Mutating a nanobody against UPF0235 protein EVA20_04915

The target is UPF0235 protein EVA20_04915 from Actinomycetota: MVTTAREQRIQRNGFYHDRVPEFTITVRAKPGASRPRIGGAHGEPPELIVAVRETAASGRANAAIETAIATEFGIPPSMVDIRAGHAGRQKTVALYVPDGAAAQATLDRLLASGDD

The starting nanobody, numbered sequentially along the chain, is: QVQLVESGGGSVQAGGSLRLSCAASGKTHRIKRMGWFRQAPGKEREGVAALRTDDGSTYYADSVKGRFTVSLDNAKNTVYLQMNSLKPEDTALYYCAADNIESIDPLNPEGYDYWGQGTQVTVSA

Co-folded model of the target and the binder:
Amino acid sequence: MVTTAREQRIQRNGFYHDRVPEFTITVRAKPGASRPRIGGAHGEPPELIVAVRETAASGRANAAIETAIATEFGIPPSMVDIRAGHAGRQKTVALYVPDGAAAQATLDRLLASGDD
Amino acid sequence: QVQLVESGGGSVQAGGSLRLSCAASGKTHRIKRMGWFRQAPGKEREGVAALRTDDGSTYYADSVKGRFTVSLDNAKNTVYLQMNSLKPEDTALYYCAADNIESIDPLNPEGYDYWGQGTQVTVSA
């Protein structure tokens, strides 16, 4: 999977923010998991596995996915946005992060962590 | 990744028995659940039987309870479905599935990432 960073003007919580680069990842969502986790890879190219307790039927899984990603990447949930695949298991997720290299390192670590 | 290969399908008269096998290969140490699913023509894929690999807990659709038994041979990474007292309604393409994430509903097919190609079971009246 190829991730790209691009700068985008961010306006959240009624405040105008400086431009923050966009870092895009592909996620394999696992709603209804008995134990929430983020890590491991599915497929080729690899998609980051994100498991949440919330079921797809509850309508809360996408928000839980955004929160889990935000926690692992050390950013507020408002800086995580599901761009595509809202109804599907494969999702394209944008992260607005100041350091794309650090975000890539975090992603690489998470993708590898499922081998435990 | 994980590859799954089903076998054991075939044709049988009502009241008969079949045993399906599903051999898992690849990165199998991470599998947390395995299950059997089926799809009859014109119907949605449905869960039949599943098990959790960590504690051996089993789950069955109401329509097969008492007739089907799911089991796992850890040494062979193979899950089995023993199907007894077969009915024409059991006719379907049977799939083996596996996933690396535990689920609160192991019979939900949407939760499984790895799938076999399926094996046909046909039950004649």
């Amino acid at each position: 999977m190829v991730t790209t960073a691009r700068e985008q003007r961010i306006q959240r919580n009624g405040f105008y923010h400086d431009r923050v680069p966009e870092f895009t990842i592909t996620v394999r969502a696992k709603p209804g998991a008995s134990r929430p986790r983020i890590g491991g890879a599915h497929g080729e190219p690899p998609e980051l596995i994100v498991a949440v307790r919330e079921t797809a039927a509850s309508g809360r899984a996408n928000a839980a996915i955004e929160t889990a990603i935000a926690t692992e990447f050390g950013i507020p949930p408002s800086m995580v946005d599901i761009r595509a695949g809202h109804a599907g298991r494969q999702k394209t997720v944008a992260l607005y992060v100041p350091d794309g290299a650090a975000a890539q390192a975090t992603l690489d670590r998470l993708l590898a962590s499922g081998d435990d | 990744q994980v590859q799954l290969v089903e076998s054991g399908g075939g044709s049988v008269q009502a009241g008969g028995s079949l045993r399906l096998s599903c051999a898992a290969s690849g990165k199998t140490h991470r599998i947390k659940r395995m299950g059997w699913f089926r799809q009859a023509p014109g119907k949605e894929r449905e869960g039949v039987a599943a098990l959790r690999t960590d504690d051996g807990s089993t789950y069955y659709a109401d329509s097969v309870k008492g007739r089907f038994t799911v089991s796992l041979d850890n040494a062979k990474n193979t899950v089995y479905l023993q199907m007894n007292s077969l009915k024409p309604e059991d006719t379907a393409l049977y799939y083996c599935a596996a996933d690396n994430i535990e689920s609160i509903d192991p019979l939900n097919p949407e939760g499984y990432d790895y799938w076999g190609q399926g094996t046909q079971v046909t039950v004649s009246a």

Every structure and binding outcome here is predicted by computation, not measured.

1. The first candidate is R30H+D113A. The nanobody's Arg30, in CDR1, rests against target Gly114 and Asp115, while its Asp113, in CDR3, forms salt bridges with target Arg28 and Lys30 and a hydrogen bond with His42. The pair is expected to hurt, so the starting sequence remains the working design. No reliable binding mode emerges. Losing the salt bridges is a plausible cause, but the two mutations cannot be separated.

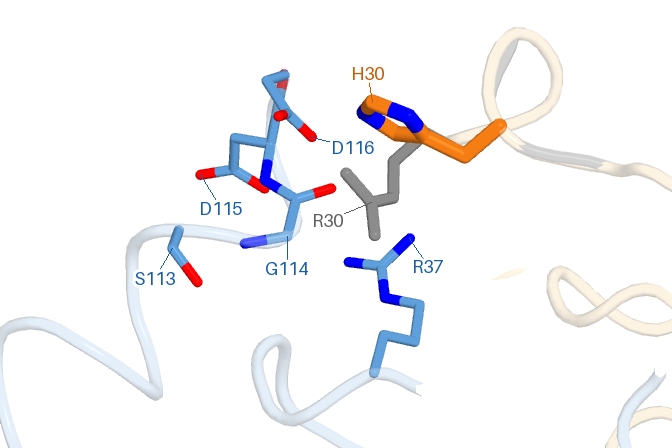
R30H is overlaid on the earlier pose near target Gly114 and Asp115, with the old side chain gray, the new one orange and target residues blue. In every panel, a dashed line is a polar contact in that particular model; only those that persist from model to model count as bonds in the text.

2. Next comes K32E+I101V. Lys32 in CDR1 has no stable partner, and Ile101 in CDR3 lies against target Lys30, Arg37 and Ile49. This is expected to help and becomes the working design. Glu32 forms salt bridges with target Arg35 and Arg37, Val101 still meets target Lys30, and binder Asn100 gains a backbone hydrogen bond to Arg37. Placing an acid beside two arginines probably contributes, though the smaller valine may too.

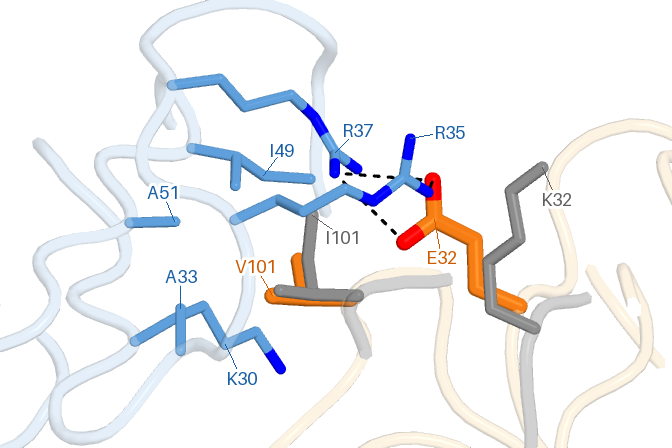
K32E+I101V is shown with target Lys30, Arg35, Arg37 and Ile49.

3. D113E adds one methylene to the acid that pairs with target Arg28 and Lys30. It is expected to hurt badly and is dropped. The nanobody can no longer be placed with confidence. Since the charge is unchanged, this site seems to need a carboxylate at precisely aspartate's reach.

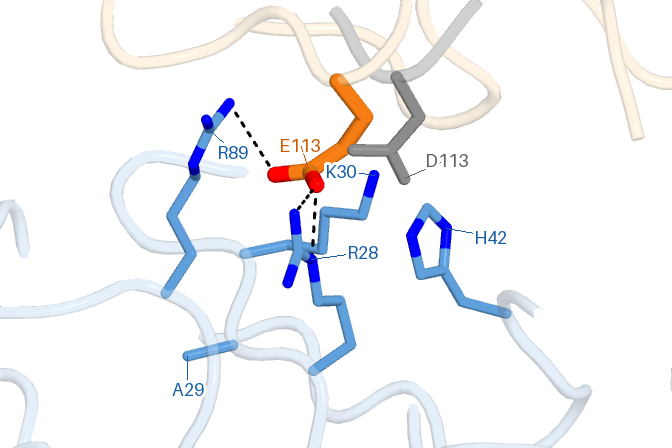
D113E is shown among target Arg28, Lys30, His42 and Arg89.

4. N100E changes the CDR3 asparagine whose backbone bonds to target Arg37. The mutation is expected to help, and it is carried forward. Glu100 keeps that bond, adds a salt bridge to target Lys30 and a hydrogen bond to His42, and lies against His42 and Ile49. Elsewhere, binder Asp113 trades its His42 hydrogen bond for a salt bridge with target Arg89, and binder Arg30 shifts from target Gly114 to Ala41. The longer, charged side chain probably reaches partners that asparagine cannot.

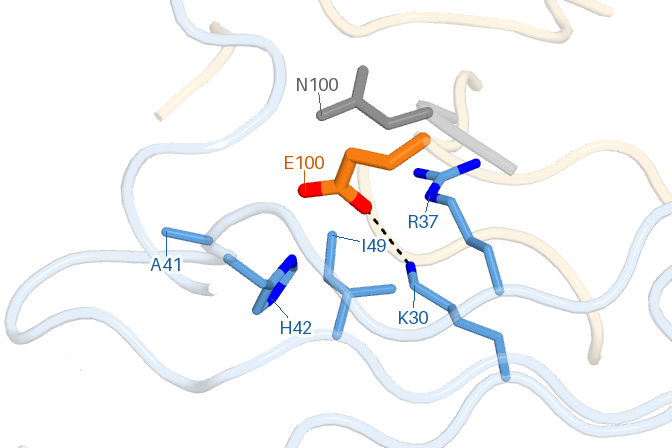
N100E is shown with target Lys30, Arg37, His42 and Ile49.

5. E32L puts leucine in place of the CDR1 glutamate paired with target Arg35 and Arg37. This is expected to hurt, so Glu32 stays. Leucine finds no lasting contact, and binder Val101 loses touch with target Ala33 and Ala51. The acid itself therefore seems useful, beyond simply removing the original lysine.

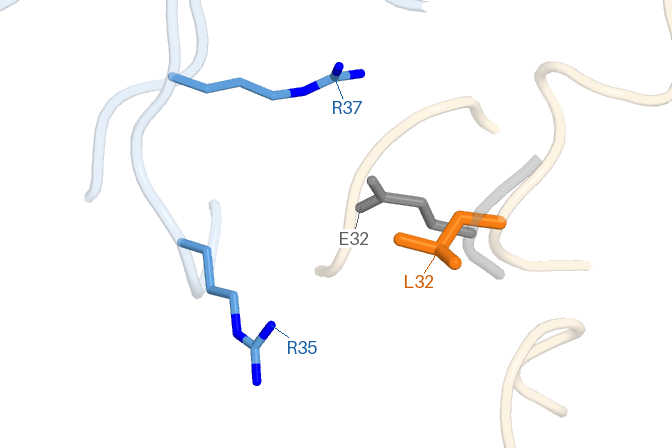
E32L is shown beside target Arg35 and Arg37.

6. V101W+I104F makes two CDR3 residues aromatic. Val101 sits against target Lys30, Ala33 and Ala51; Ile104 touches target Ser34 and shares a backbone hydrogen bond with Gly32. Together they are expected to hurt severely, and neither is kept. The model finds no dependable pose. Crowding against the target's loop is a reasonable guess, with either ring possibly responsible.

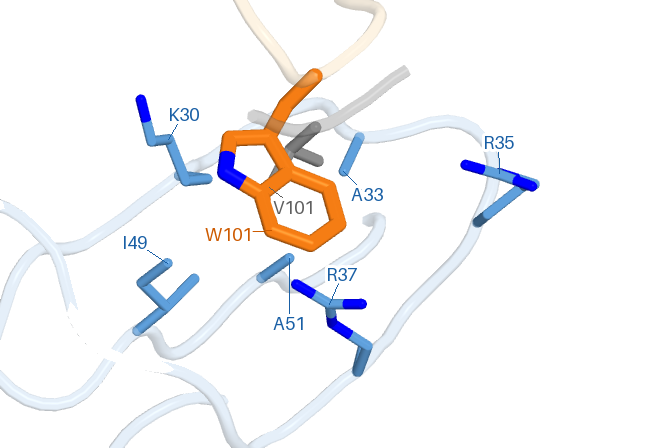
V101W is shown with target Lys30, Ala33, Ile49 and Ala51.

7. H29R+R33E alters CDR1, where His29 bonds to the backbone of target Gly114 and Arg33 has no consistent contact. Expected to help, the pair joins the working design. Arg29 only grazes target Asp115 and Glu33 finds no steady partner, so their own contacts do not explain the gain. In CDR3, Glu102 gains a backbone hydrogen bond to target Ser34, and Ile104 now meets target Ala33, suggesting an indirect effect.

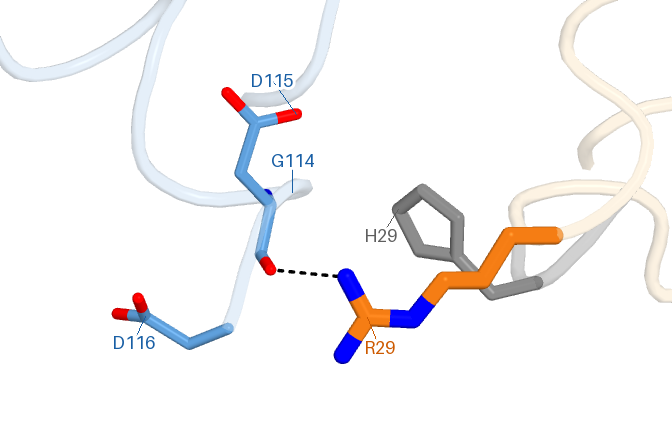
H29R is shown near target Gly114, Asp115 and Asp116.

8. I104K replaces the isoleucine lying along target Gly32, Ala33 and Ser34. It is expected to make little difference and is not adopted. Lysine preserves the backbone bond to Gly32 and reaches the backbone of target Arg53, but gives up Ala33 and Ser34. The gains and losses may cancel.

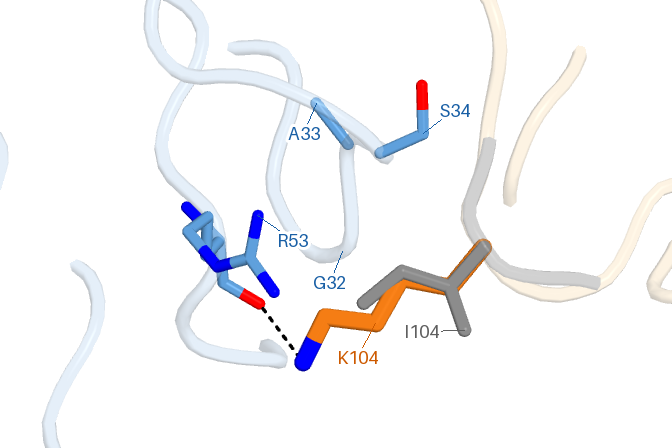
I104K is shown with target Gly32, Ala33, Ser34 and Arg53.

9. With D99V, valine replaces a CDR3 aspartate that forms a salt bridge with target Lys30. The change is expected to hurt a great deal, and Asp99 is retained. Valine scarcely reaches the lysine, and binder Glu102 loses a backbone hydrogen bond to target Ser34. Apparently the other acids around Lys30 cannot make up for this one.

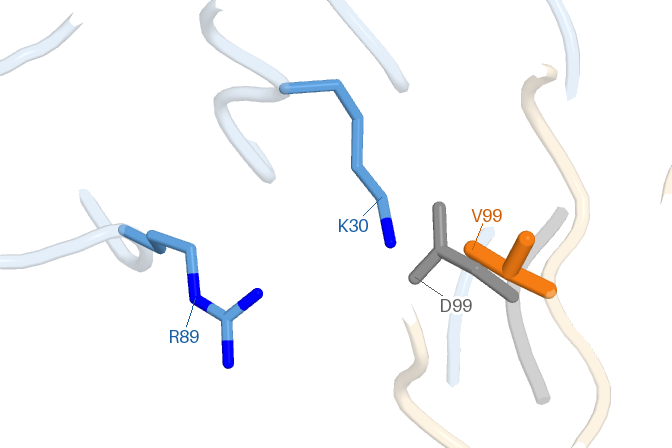
D99V is shown with target Lys30 and Arg89.

10. G111D gives a side chain to a CDR3 glycine that brushes target Arg89. Predicted binding is about the same, and the working design stands. The aspartate only skims target Pro31 and Arg89 and forms no salt bridge, which may be why the extra charge adds little.

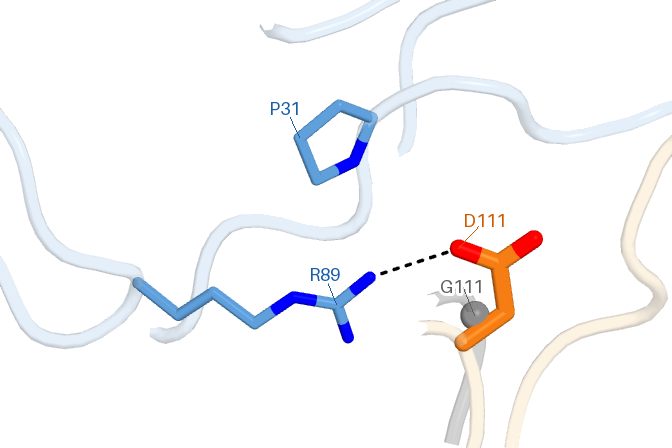
G111D is shown near target Pro31 and Arg89.

11. E32Y+D113Y swaps two acids for tyrosines. Binder Glu32 currently pairs with target Arg37, and Asp113 with target Arg28, Lys30 and Arg89. This candidate is expected to hurt greatly and is set aside. It yields no trustworthy pose, probably because neutral rings cannot replace the salt bridges, although each mutation's share is unknown.

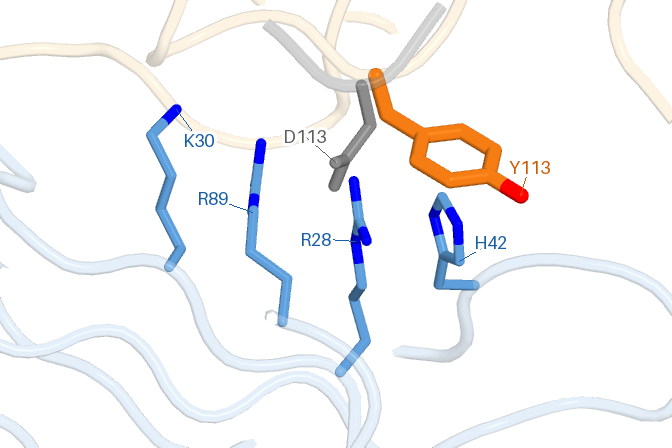
D113Y is shown among target Arg28, Lys30, His42 and Arg89.

12. R30S+I104K+E110D+G111D spans CDR1 and CDR3. Binder Arg30 bonds to the backbone of target Ala41 and pairs with Asp115, and binder Ile104 lines target Gly32 through Ser34. The backbone of binder Glu110 bonds to target Arg89, which neighbouring Gly111 brushes. The combination is expected to help and becomes the working design. Ser30 has no stable contact, but binder Lys27 takes over the Ala41 bond. Lys104 touches target Gly32, Ala33 and Arg53, Asp110 keeps the Arg89 bond, and Asp111 remains peripheral. I104K and G111D each change little alone, so the gain may come from the other two mutations or from their combination.

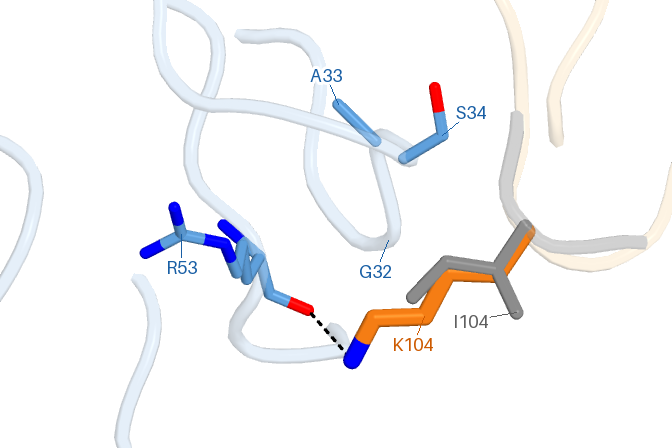
I104K is shown alongside target Gly32, Ala33, Ser34 and Arg53.

13. Y114D replaces the CDR3 tyrosine that leans on target His42 and hydrogen-bonds to it. No real change is expected, and tyrosine stays. Aspartate hardly reaches His42, and binder Glu100 no longer packs against target Lys30. The tyrosine's contacts appear dispensable.

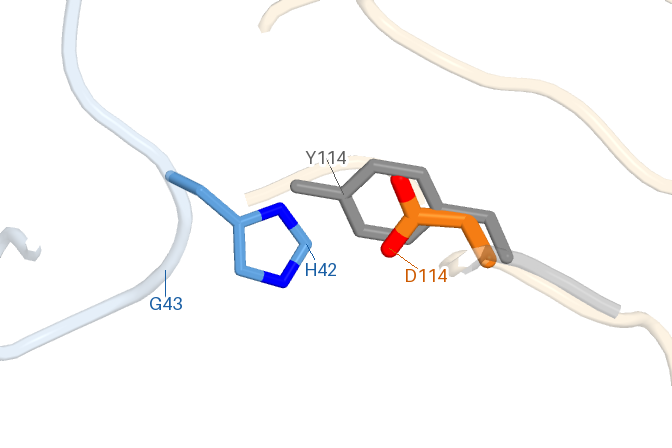
Y114D is shown beside target His42 and Gly43.

14. Next is R52S+K104Y+D111W+Y114H. Arg52 in CDR2 grazes target Ser34. In CDR3, Lys104 contacts target Gly32, Ala33 and Arg53, Asp111 skims target Pro31, Gly32 and Arg89, and Tyr114 meets target His42. The set is expected to hurt substantially and is discarded. Ser52 has no stable contact, Tyr104 exchanges Ala33 and Arg53 for target Thr55, and His114 makes only slight contact. Trp111 spreads over target Lys30 through Ala33, while binder Asp99 and Glu100 lose their packing against Lys30. The bulky ring may disturb those acids, but no single mutation can be blamed.

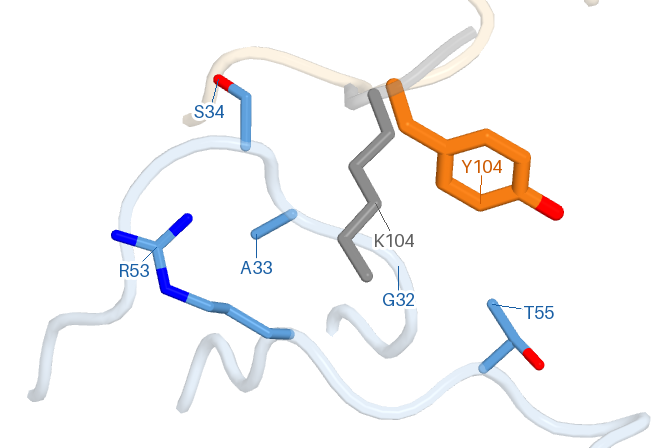
K104Y is shown with target Gly32, Ala33, Arg53 and Thr55.

15. D113N converts the acid bridging target Arg28, Lys30 and Arg89 into an amide of similar size. It is expected to hurt sharply, so aspartate remains. Asparagine still rests against target His42, but all three salt bridges vanish. Shape without charge is apparently not enough here.

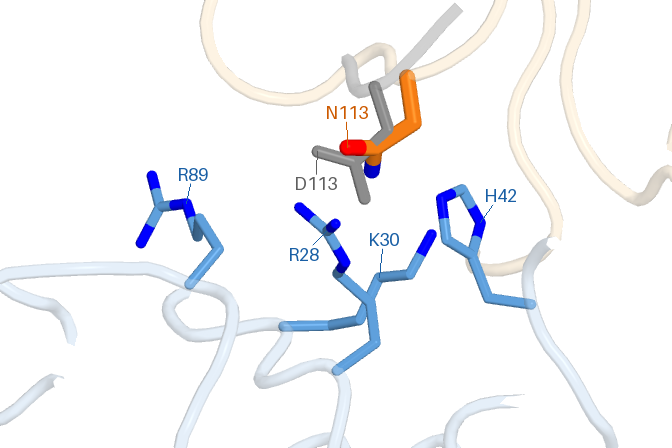
D113N is shown with target Arg28, Lys30, His42 and Arg89.

16. R52L+D113P changes the CDR2 arginine that grazes target Ser34 and the same triply bridged aspartate. Expected to hurt heavily, it leaves the working design unchanged. Leucine has no steady partner, proline keeps only the contact with target His42, and binder Asp99 and Glu100 stop packing against target Lys30. Given the single mutations at 113, the missing carboxylate is the likelier cause.

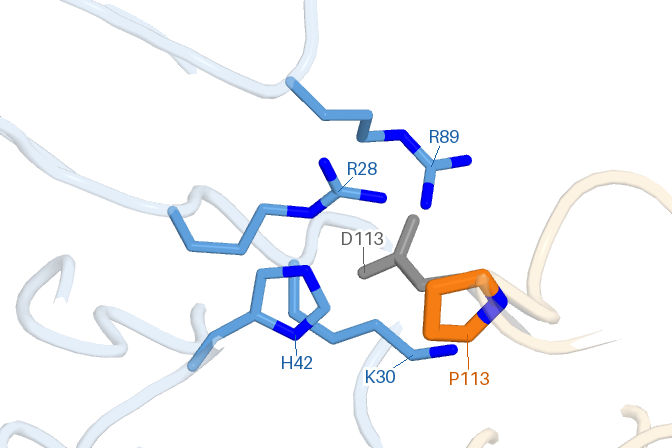
D113P is shown among target Arg28, Lys30, His42 and Arg89.

The best design overall is candidate 12, carrying H29R+R30S+K32E+R33E+N100E+I101V+I104K+E110D+G111D. Its interface is modelled with confidence, and it is predicted to bind far better than the starting nanobody.

Its sequence is: QVQLVESGGGSVQAGGSLRLSCAASGKTRSIEEMGWFRQAPGKEREGVAALRTDDGSTYYADSVKGRFTVSLDNAKNTVYLQMNSLKPEDTALYYCAADEVESKDPLNPDDYDYWGQGTQVTVSA

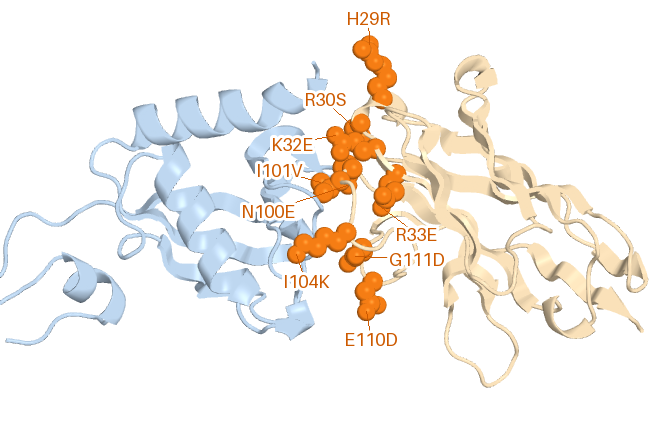
The final complex shows the target in pale blue and the nanobody in pale orange, with side chains that differ from the start as orange spheres.

The predictions favor a binder that meets this target's basic surface with precisely placed acids. Binder Asp113 bridges target Arg28, Lys30 and Arg89, and appears to need both its charge and its short length. Binder Asp99 and Glu100 also converge on target Lys30, while Glu32 in CDR1 pairs with target Arg37. Acids that find no salt bridge, as at binder positions 111 and 114, add little alone.

Beside those charges, the favored CDR3 has a compact valine at 101 and uses the backbones of residues 102 and 104 to hydrogen-bond with target Ser34 and Gly32. Either isoleucine or lysine suits 104. The predictions argue against replacing binder Asp113 or making positions 32 and 99 hydrophobic. They also disfavor large aromatics at 101, 104 and 111, though that evidence comes only from combined mutations.